Edits to an antibody Fv against a Demequina protein

The target is a protein-tyrosine-phosphatase-like N-terminal domain-containing protein from Demequina, and the sequence used may be a single domain of it. The site is almost entirely helical and mixes charged, polar and hydrophobic side chains.

Target sequence: MTLAPANGYDREAHPEHVERALVDAIDHLAEHFPEFERDEVARVVRHSYASLSRRAHVHQHLVTLAEHSAWQHLHDLRALEARAAKG

Starting Fv: VH: QVQLVQSGAEVKKPGSSVKVSCKASGGTIDFLIIHWVRQAPGQGLEWMGGIALMENIADYNQRFKGRVTITADESTSTAYMELSSLRSEDTAVYYCARFGFDDDDDPDSGYWGQGTLVTVSS VL: DIVMTQTPLSLSVTPGQPASISCRSSQSLREYDGSSTLHWYLQKPGQSPQLLIYFASIRASGVPDRFSGSGSGTDFTLKISRVEAEDVGVYYCMQRFESPYTFGQGTKLEIK

Here is the predicted structure of the unmutated complex.
Amino acid sequence: MTLAPANGYDREAHPEHVERALVDAIDHLAEHFPEFERDEVARVVRHSYASLSRRAHVHQHLVTLAEHSAWQHLHDLRALEARAAKG
Amino acid sequence: QVQLVQSGAEVKKPGSSVKVSCKASGGTIDFLIIHWVRQAPGQGLEWMGGIALMENIADYNQRFKGRVTITADESTSTAYMELSSLRSEDTAVYYCARFGFDDDDDPDSGYWGQGTLVTVSS
Amino acid sequence: DIVMTQTPLSLSVTPGQPASISCRSSQSLREYDGSSTLHWYLQKPGQSPQLLIYFASIRASGVPDRFSGSGSGTDFTLKISRVEAEDVGVYYCMQRFESPYTFGQGTKLEIK
């Protein structure tokens, strides 16, 4: 059973589908960034999604945007941590 | 949302040091990474390094290692770039920046500071 | 370090005419998901750089649709379908594939 809004102002899929997509994004990024714990990756992804979703829901691709934003952050953090250790 | 405000222009002598500040205001400091990019007069952009403010972890372009130190003060949401042993070729505008993609509604959008002119002359 | 090479370094364009700028990287910028970590910035006279295109082809917020980016891997193109006076400035490509992050030399766009 879906509780989709009558006027379509929420363009995202059913909430359970959003959660599955977030978990898939977290798992995908955690595999790509094995140097970070999965909980840390999850926190970055969920922060990005929450930040994007606090605005109007103008895009159907919020999870994809959150994954891209999280990827950019983790990519920079990887570079910073690797260089700091090398000194 | 997040704004990056830099300290004012400086005139320095060769051999001295300069320390430029970059204050981040608005938004949360979690996940904030500040990069430093310089631009000599009439020249292109050159990445110097960056710092993750919460983690206080810095990375440097090896061209500048030994002369540049990037630090942060989490309590004031301020990043600092110090360049030592200044030479005349270090005359440039120094920018702090947040790299990202831009969405009008995204508080994590990329922003550049206004730039700080550092002039190195005798 | 990844070297970014822009051509041309200077363009002089009649208003309303198209412009095209090439950026080539010394190695592939393609990530695991097929996207390329290549970004375009515009620096208008007297201003800080501003993001124009990210991931090779996605326009930043507020960027007119006359700007488009394309390419993947090592060869990238920024096109302006109809140049306007407000488009003057220097265009830079930047790779964020690996540190140190590097920029192309810049392409100065002027109005004839």

All structures and binding effects described here are predicted, not measured. Binder residues carry the prefix HC (heavy chain) or LC (light chain), and unprefixed residues belong to the target. Numbering is sequential along each chain and follows no antibody scheme.

1. The first variant makes the edit LC S35V in CDR-L1. The starting design cannot be placed reliably on the target, so the serine has no assignable contacts. Predicted binding is improved, and the variant becomes the running best. The valine rests against H68, where its branched, nonpolar side chain probably covers the ring better than a small hydroxyl group can.

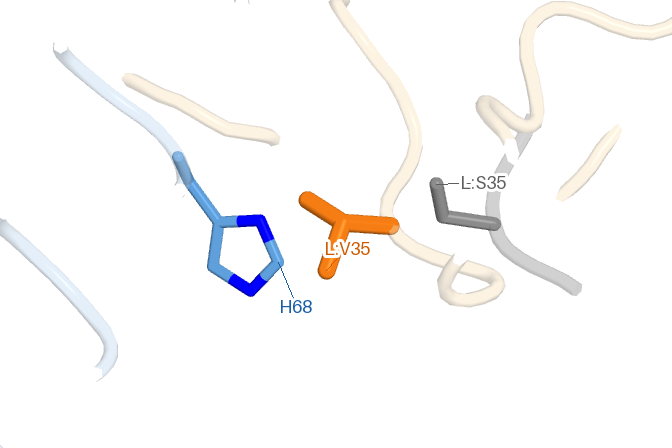
LC S35V beside H68, with the old side chain in gray, the new one in orange and the target in blue. Here and below, any dashes link polar atoms that lie close in one sampled model; some don't hold up in repeat predictions, and the text doesn't count them.

2. HC E55K and HC I57V in CDR-H2 are combined with HC D103E in CDR-H3. Beforehand, HC E55 lies near the similarly charged E40, HC I57 contacts L80 and E81, and HC D103 grazes S51. Computed binding goes up, and all three edits are carried forward. HC K55 forms a salt bridge with E40 and lies against L77, HC V57 meets L80 and A84, and HC E103 still only grazes S51. Elsewhere, LC Y32 gains contacts while HC I33 and LC E31 lose some. Turning repulsion into attraction at E40 is a plausible contributor, although no edit is tested alone.

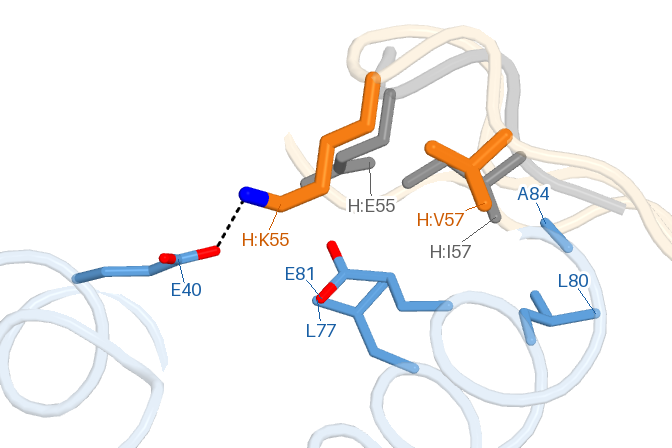
HC I57V and HC E55K with E40, L77, L80, E81 and A84.

3. HC F101P replaces a CDR-H3 phenylalanine that leans on Q72. The edit is predicted to be neutral and is not kept. The proline contacts S69 instead, so one contact may simply stand in for another.

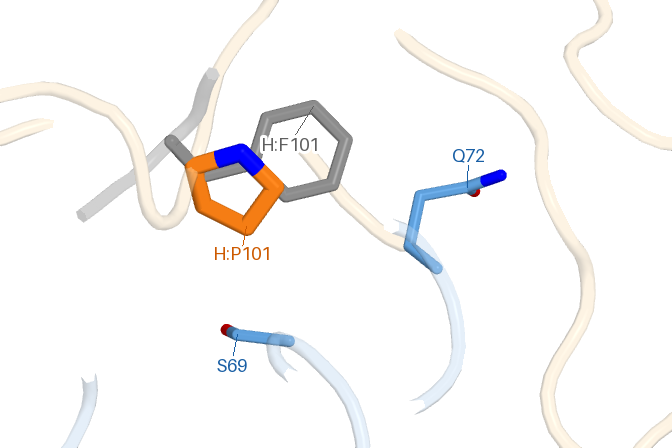
HC F101P with S69 and Q72.

4. HC F101Q exchanges the same ring, still against Q72, for a polar amide. Predicted binding is essentially unchanged, and the running best stands. The glutamine only brushes L52 and S69, which suggests that the ring contributes little at this stage.

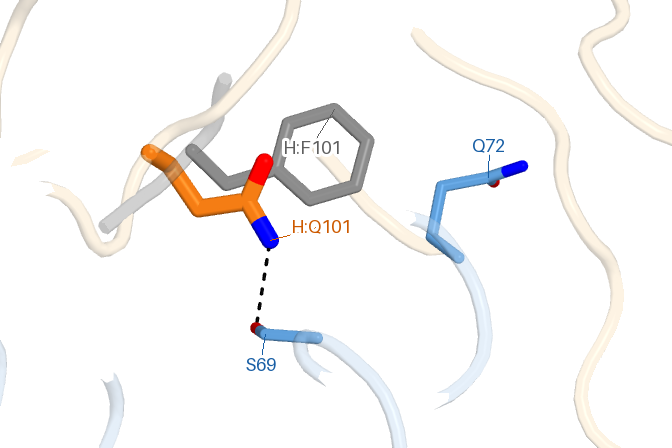
HC F101Q near S69 and Q72.

5. HC F101I accompanies LC E31R and LC Y32S in CDR-L1. HC F101 contacts Q72 and LC E31 contacts W71, while LC Y32 nestles among H28, L29, H32, E67, H68 and W71, hydrogen bonding to H28 and E67. The variant underperforms in silico and is dropped. HC I101 meets S69, and LC R31 keeps W71 and adds a hydrogen bond to H68, but LC S32 scarcely reaches H32 and W71. Another W71 contact passes from LC T37 to LC D33. Losing the broad tyrosine ring is the likeliest cause, though the edits are not separated.

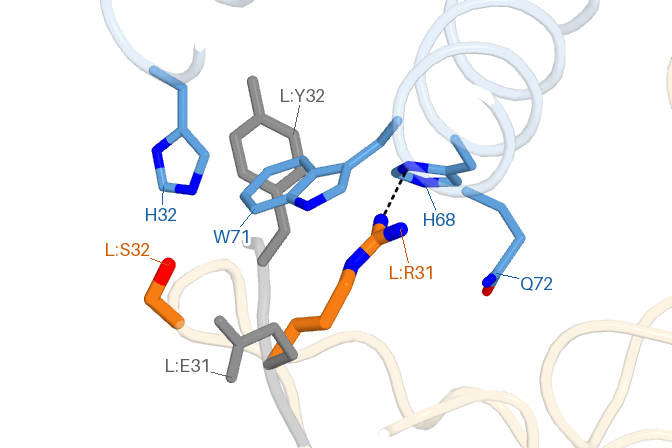
LC Y32S and LC E31R with H32, H68, W71 and Q72, the old binder overlaid on the new pose.

6. This variant carries HC D30E in CDR-H1, HC D104S in CDR-H3 and LC Y101H in CDR-L3. HC D30 has no stable partner, HC D104 skims S51, R54 and R55, and LC Y101 sits against D76 and hydrogen bonds to it. The combination is expected to help, and all three edits enter the running best. HC E30 forms a salt bridge with R43, while HC S104 and LC H101 retain only faint contact with R55 and D76, respectively. The longer reach of glutamate may outweigh the lost hydrogen bond, but the credit belongs to the set.

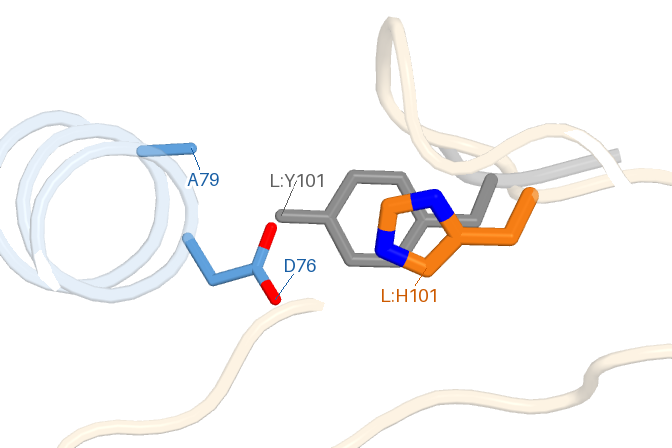
LC Y101H with D76 and A79.

7. HC F101W, HC D102N and HC D105T all alter CDR-H3. HC F101 covers S69 and Q72, HC D102 contacts L52 and has a backbone hydrogen bond with R55, and HC D105 lightly touches R55. Computed binding goes down, so none is kept. HC W101 only grazes S48 and H73, HC N102 moves to S69, and HC T105 stays marginal. LC Y54 and LC F55 both lose L65. The bulkier ring may disturb neighbouring packing, and removing two acids may weaken attraction to R54 and R55.

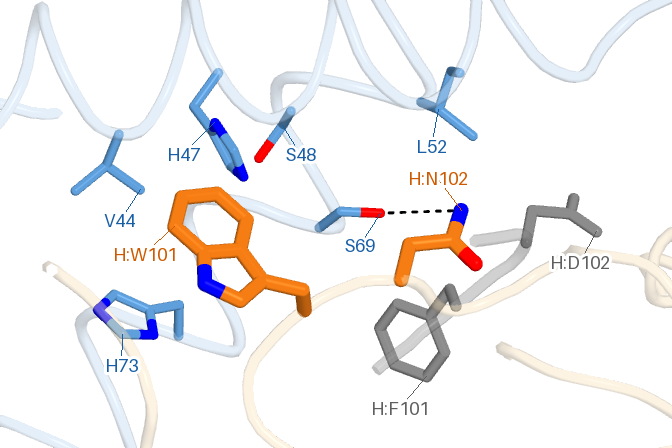
HC D102N and HC F101W with V44, H47, S48, L52, S69 and H73, the old binder overlaid on the new pose.

8. HC K55R changes the lysine that now bridges to both E40 and E81 and lies along L77. Computed binding holds about level, and lysine stays. Arginine reproduces all these contacts, suggesting that either long, positive side chain suits this acidic patch.

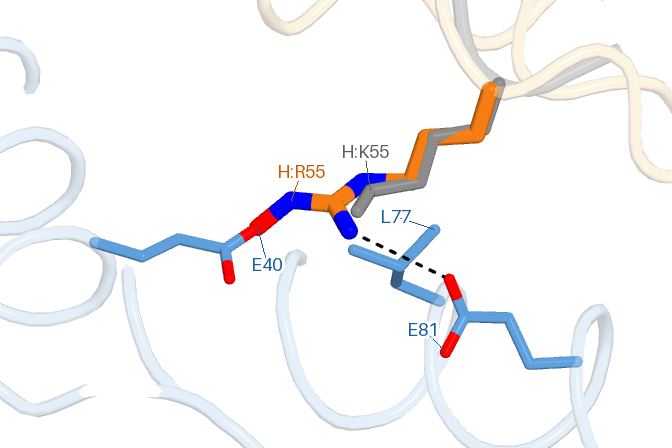
HC K55R with E40, L77 and E81.

9. HC D102E lengthens the aspartate that contacts L52 and shares a backbone hydrogen bond with R55. The edit is predicted to be neutral and is set aside. The glutamate lies against L52 and R55 without that bond, while HC D106 gains a salt bridge with R54 and HC D108 meets H47. The gains and the loss may roughly cancel.

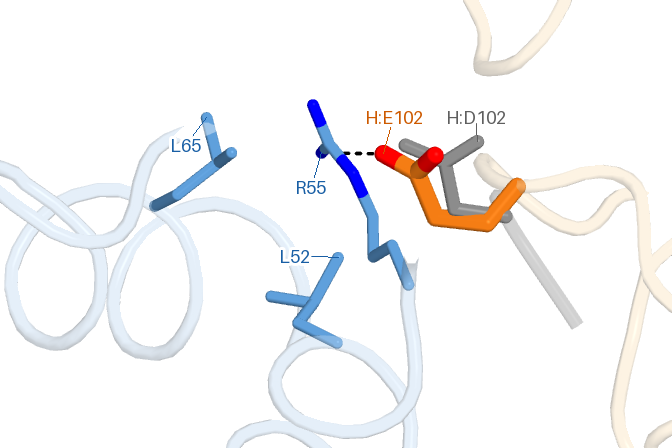
HC D102E with L52, R55 and L65.

10. LC T37S removes a methyl group from a CDR-L1 threonine resting on W71. Predicted binding is about the same, and threonine remains. The serine hydrogen bonds to Q72, apparently an even trade of packing for a polar contact.

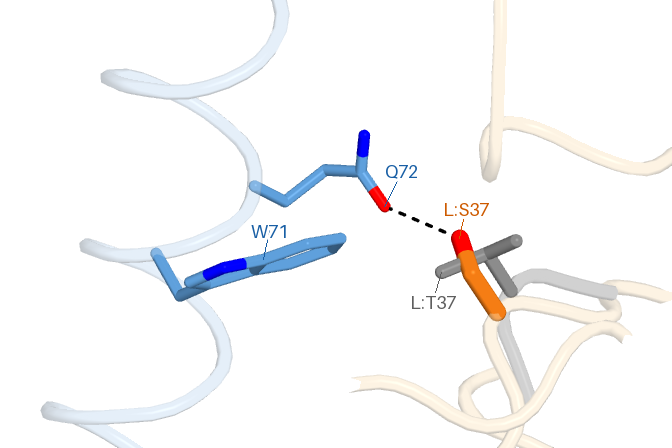
LC T37S with W71 and Q72.

11. HC F31D puts an acid in place of a CDR-H1 ring that touches R43, V44, H47 and H73. The variant roughly matches the running best in silico and is not adopted. The aspartate keeps contact with R43 and V44, forming a salt bridge with R43 and a backbone hydrogen bond with H73, but it sits near the negative E40. Elsewhere, HC I33 gains L77, LC H39 hydrogen bonds to Q72 and LC F55 loses L65. Repulsion and lost packing plausibly offset the new bonds.

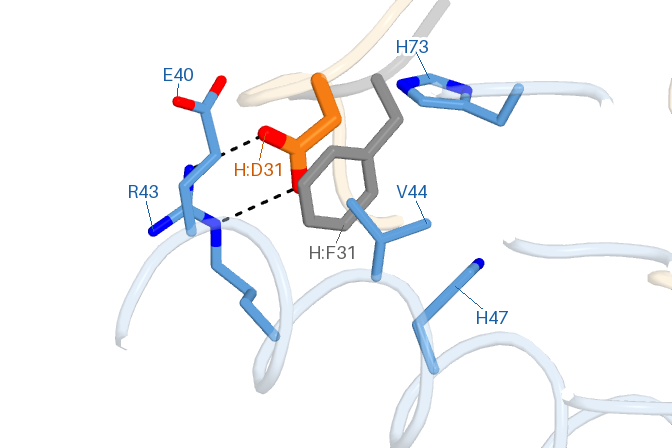
HC F31D with E40, R43, V44, H47 and H73.

12. HC G100D adds a side chain at a CDR-H3 position with no persistent target contact. The edit is predicted to be beneficial and is carried forward. The aspartate has no steady partner on the target either, but HC D102 gains a salt bridge with R55 and HC E103 a backbone hydrogen bond with R54, while HC F31 loses H73. The effect is probably indirect: replacing flexible glycine may favor a loop shape that presents its neighbours to the arginines, and the added negative charge may also contribute.

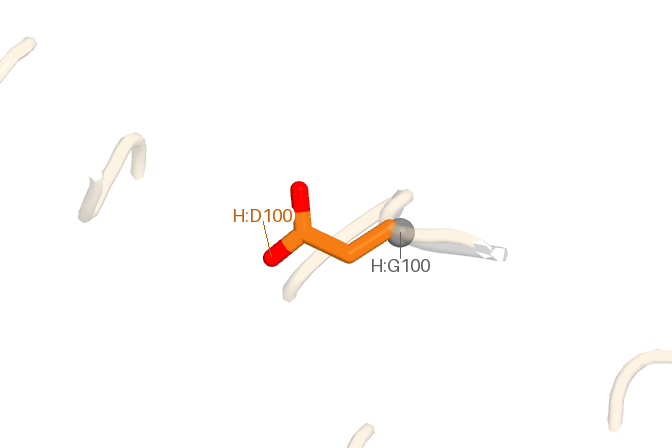
HC G100D, with no target residue near enough to be drawn.

13. HC F31Y and HC I33L in CDR-H1 are joined by the framework edit LC Y54D. HC F31 contacts R43, V44 and H47, HC I33 contacts H73 and L80, and LC Y54 lies on L65. Predicted binding is sharply reduced, and the variant is discarded. The binder shifts on the target. HC Y31 loses V44 but gains a backbone hydrogen bond with H73, HC L33 trades L80 for D76, and LC D54 leaves L65 and just reaches Q72. LC F55 gains W71, but HC E30 loses its R43 salt bridge and HC F101 loses S69. An acid is a poor partner for leucine and may drive the shift, although either HC edit could share the responsibility.

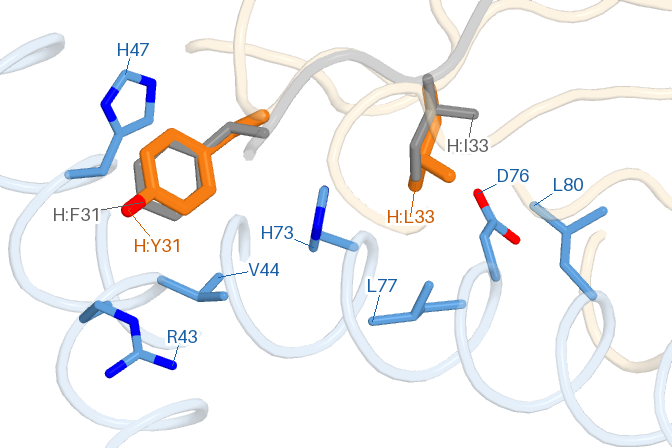
HC F31Y and HC I33L with R43, V44, H47, H73, D76, L77 and L80.

14. LC T37S is tested in the design that now carries HC G100D, where the threonine still contacts W71. Computed binding is effectively unchanged, and the edit is not retained. The serine again hydrogen bonds to Q72. HC F31 regains H73, while HC D102 loses packing against R55, HC E103 its bond with R54 and LC Y32 its H68 contact. These changes do not readily explain the even result.

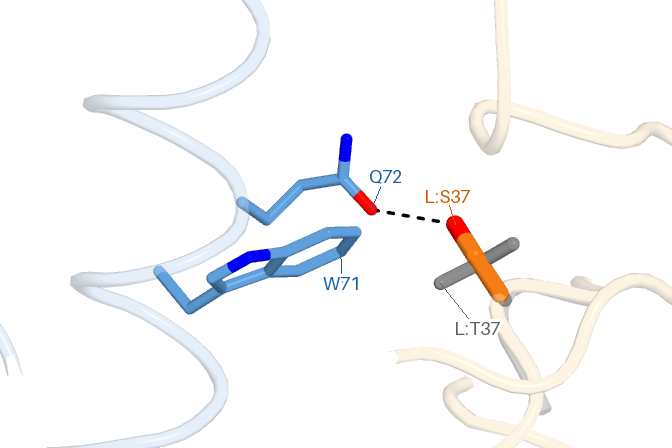
LC T37S alongside W71 and Q72.

15. HC D59Y replaces a CDR-H2 aspartate that contacts L80 and forms a salt bridge with R83. The edit is expected to hurt, and aspartate is retained. The tyrosine spreads over A79, L80 and R83, but the salt bridge is gone and HC I33 loses L80. The added surface apparently cannot make up for these losses.

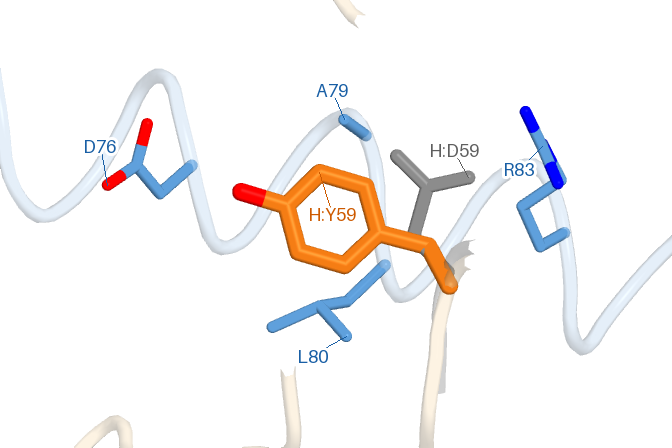
HC D59Y with D76, A79, L80 and R83.

The best design overall is variant 12, which carries HC D30E, HC E55K, HC I57V, HC G100D, HC D103E, HC D104S, LC S35V and LC Y101H. It far outperforms the starting design in silico, and its interface is predicted with confidence.

Final Fv: VH: QVQLVQSGAEVKKPGSSVKVSCKASGGTIEFLIIHWVRQAPGQGLEWMGGIALMKNVADYNQRFKGRVTITADESTSTAYMELSSLRSEDTAVYYCARFDFDESDDPDSGYWGQGTLVTVSS VL: DIVMTQTPLSLSVTPGQPASISCRSSQSLREYDGVSTLHWYLQKPGQSPQLLIYFASIRASGVPDRFSGSGSGTDFTLKISRVEAEDVGVYYCMQRFESPHTFGQGTKLEIK

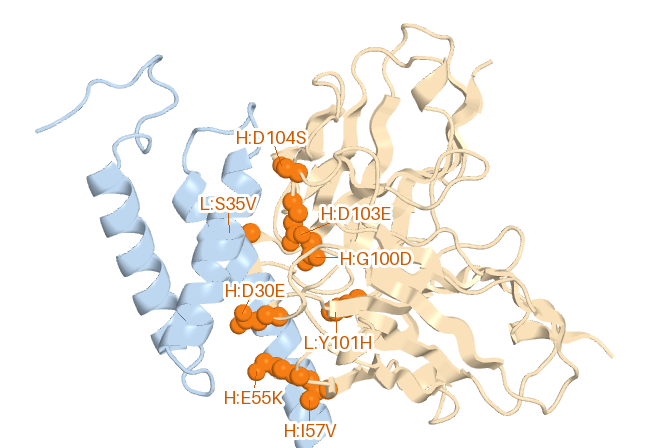
The final complex, with the target in pale blue, the binder in pale orange and side chains that differ from the start as orange spheres.

The predictions favor a heavy chain that complements the target's charges: acids at HC 30, HC 59 and HC 102 facing R43, R83 and R55, and lysine or arginine at HC 55 facing E40 and E81. Aliphatic side chains at HC 33 and HC 57 cover L80, and aspartate is preferred to glycine at HC 100 despite making no steady contact.

On the light chain, they favor nonpolar and aromatic packing, with LC V35 on H68, LC Y32 among L29, H32, E67, H68 and W71, and LC Y54, LC F55 and LC I58 around L65. LC R96 adds a salt bridge with D76, although no variant tests it. Among the retained edits, only LC S35V and HC G100D are supported individually.

HC 31, HC 101 and LC 37 tolerate the single edits tried, with no predicted gain. The predictions argue against trading the HC 59 acid for tyrosine. Less certainly, because the edits come in groups, they also disfavor shrinking LC Y32, placing an acid at LC 54, and adding bulk to CDR-H3 while removing its acids.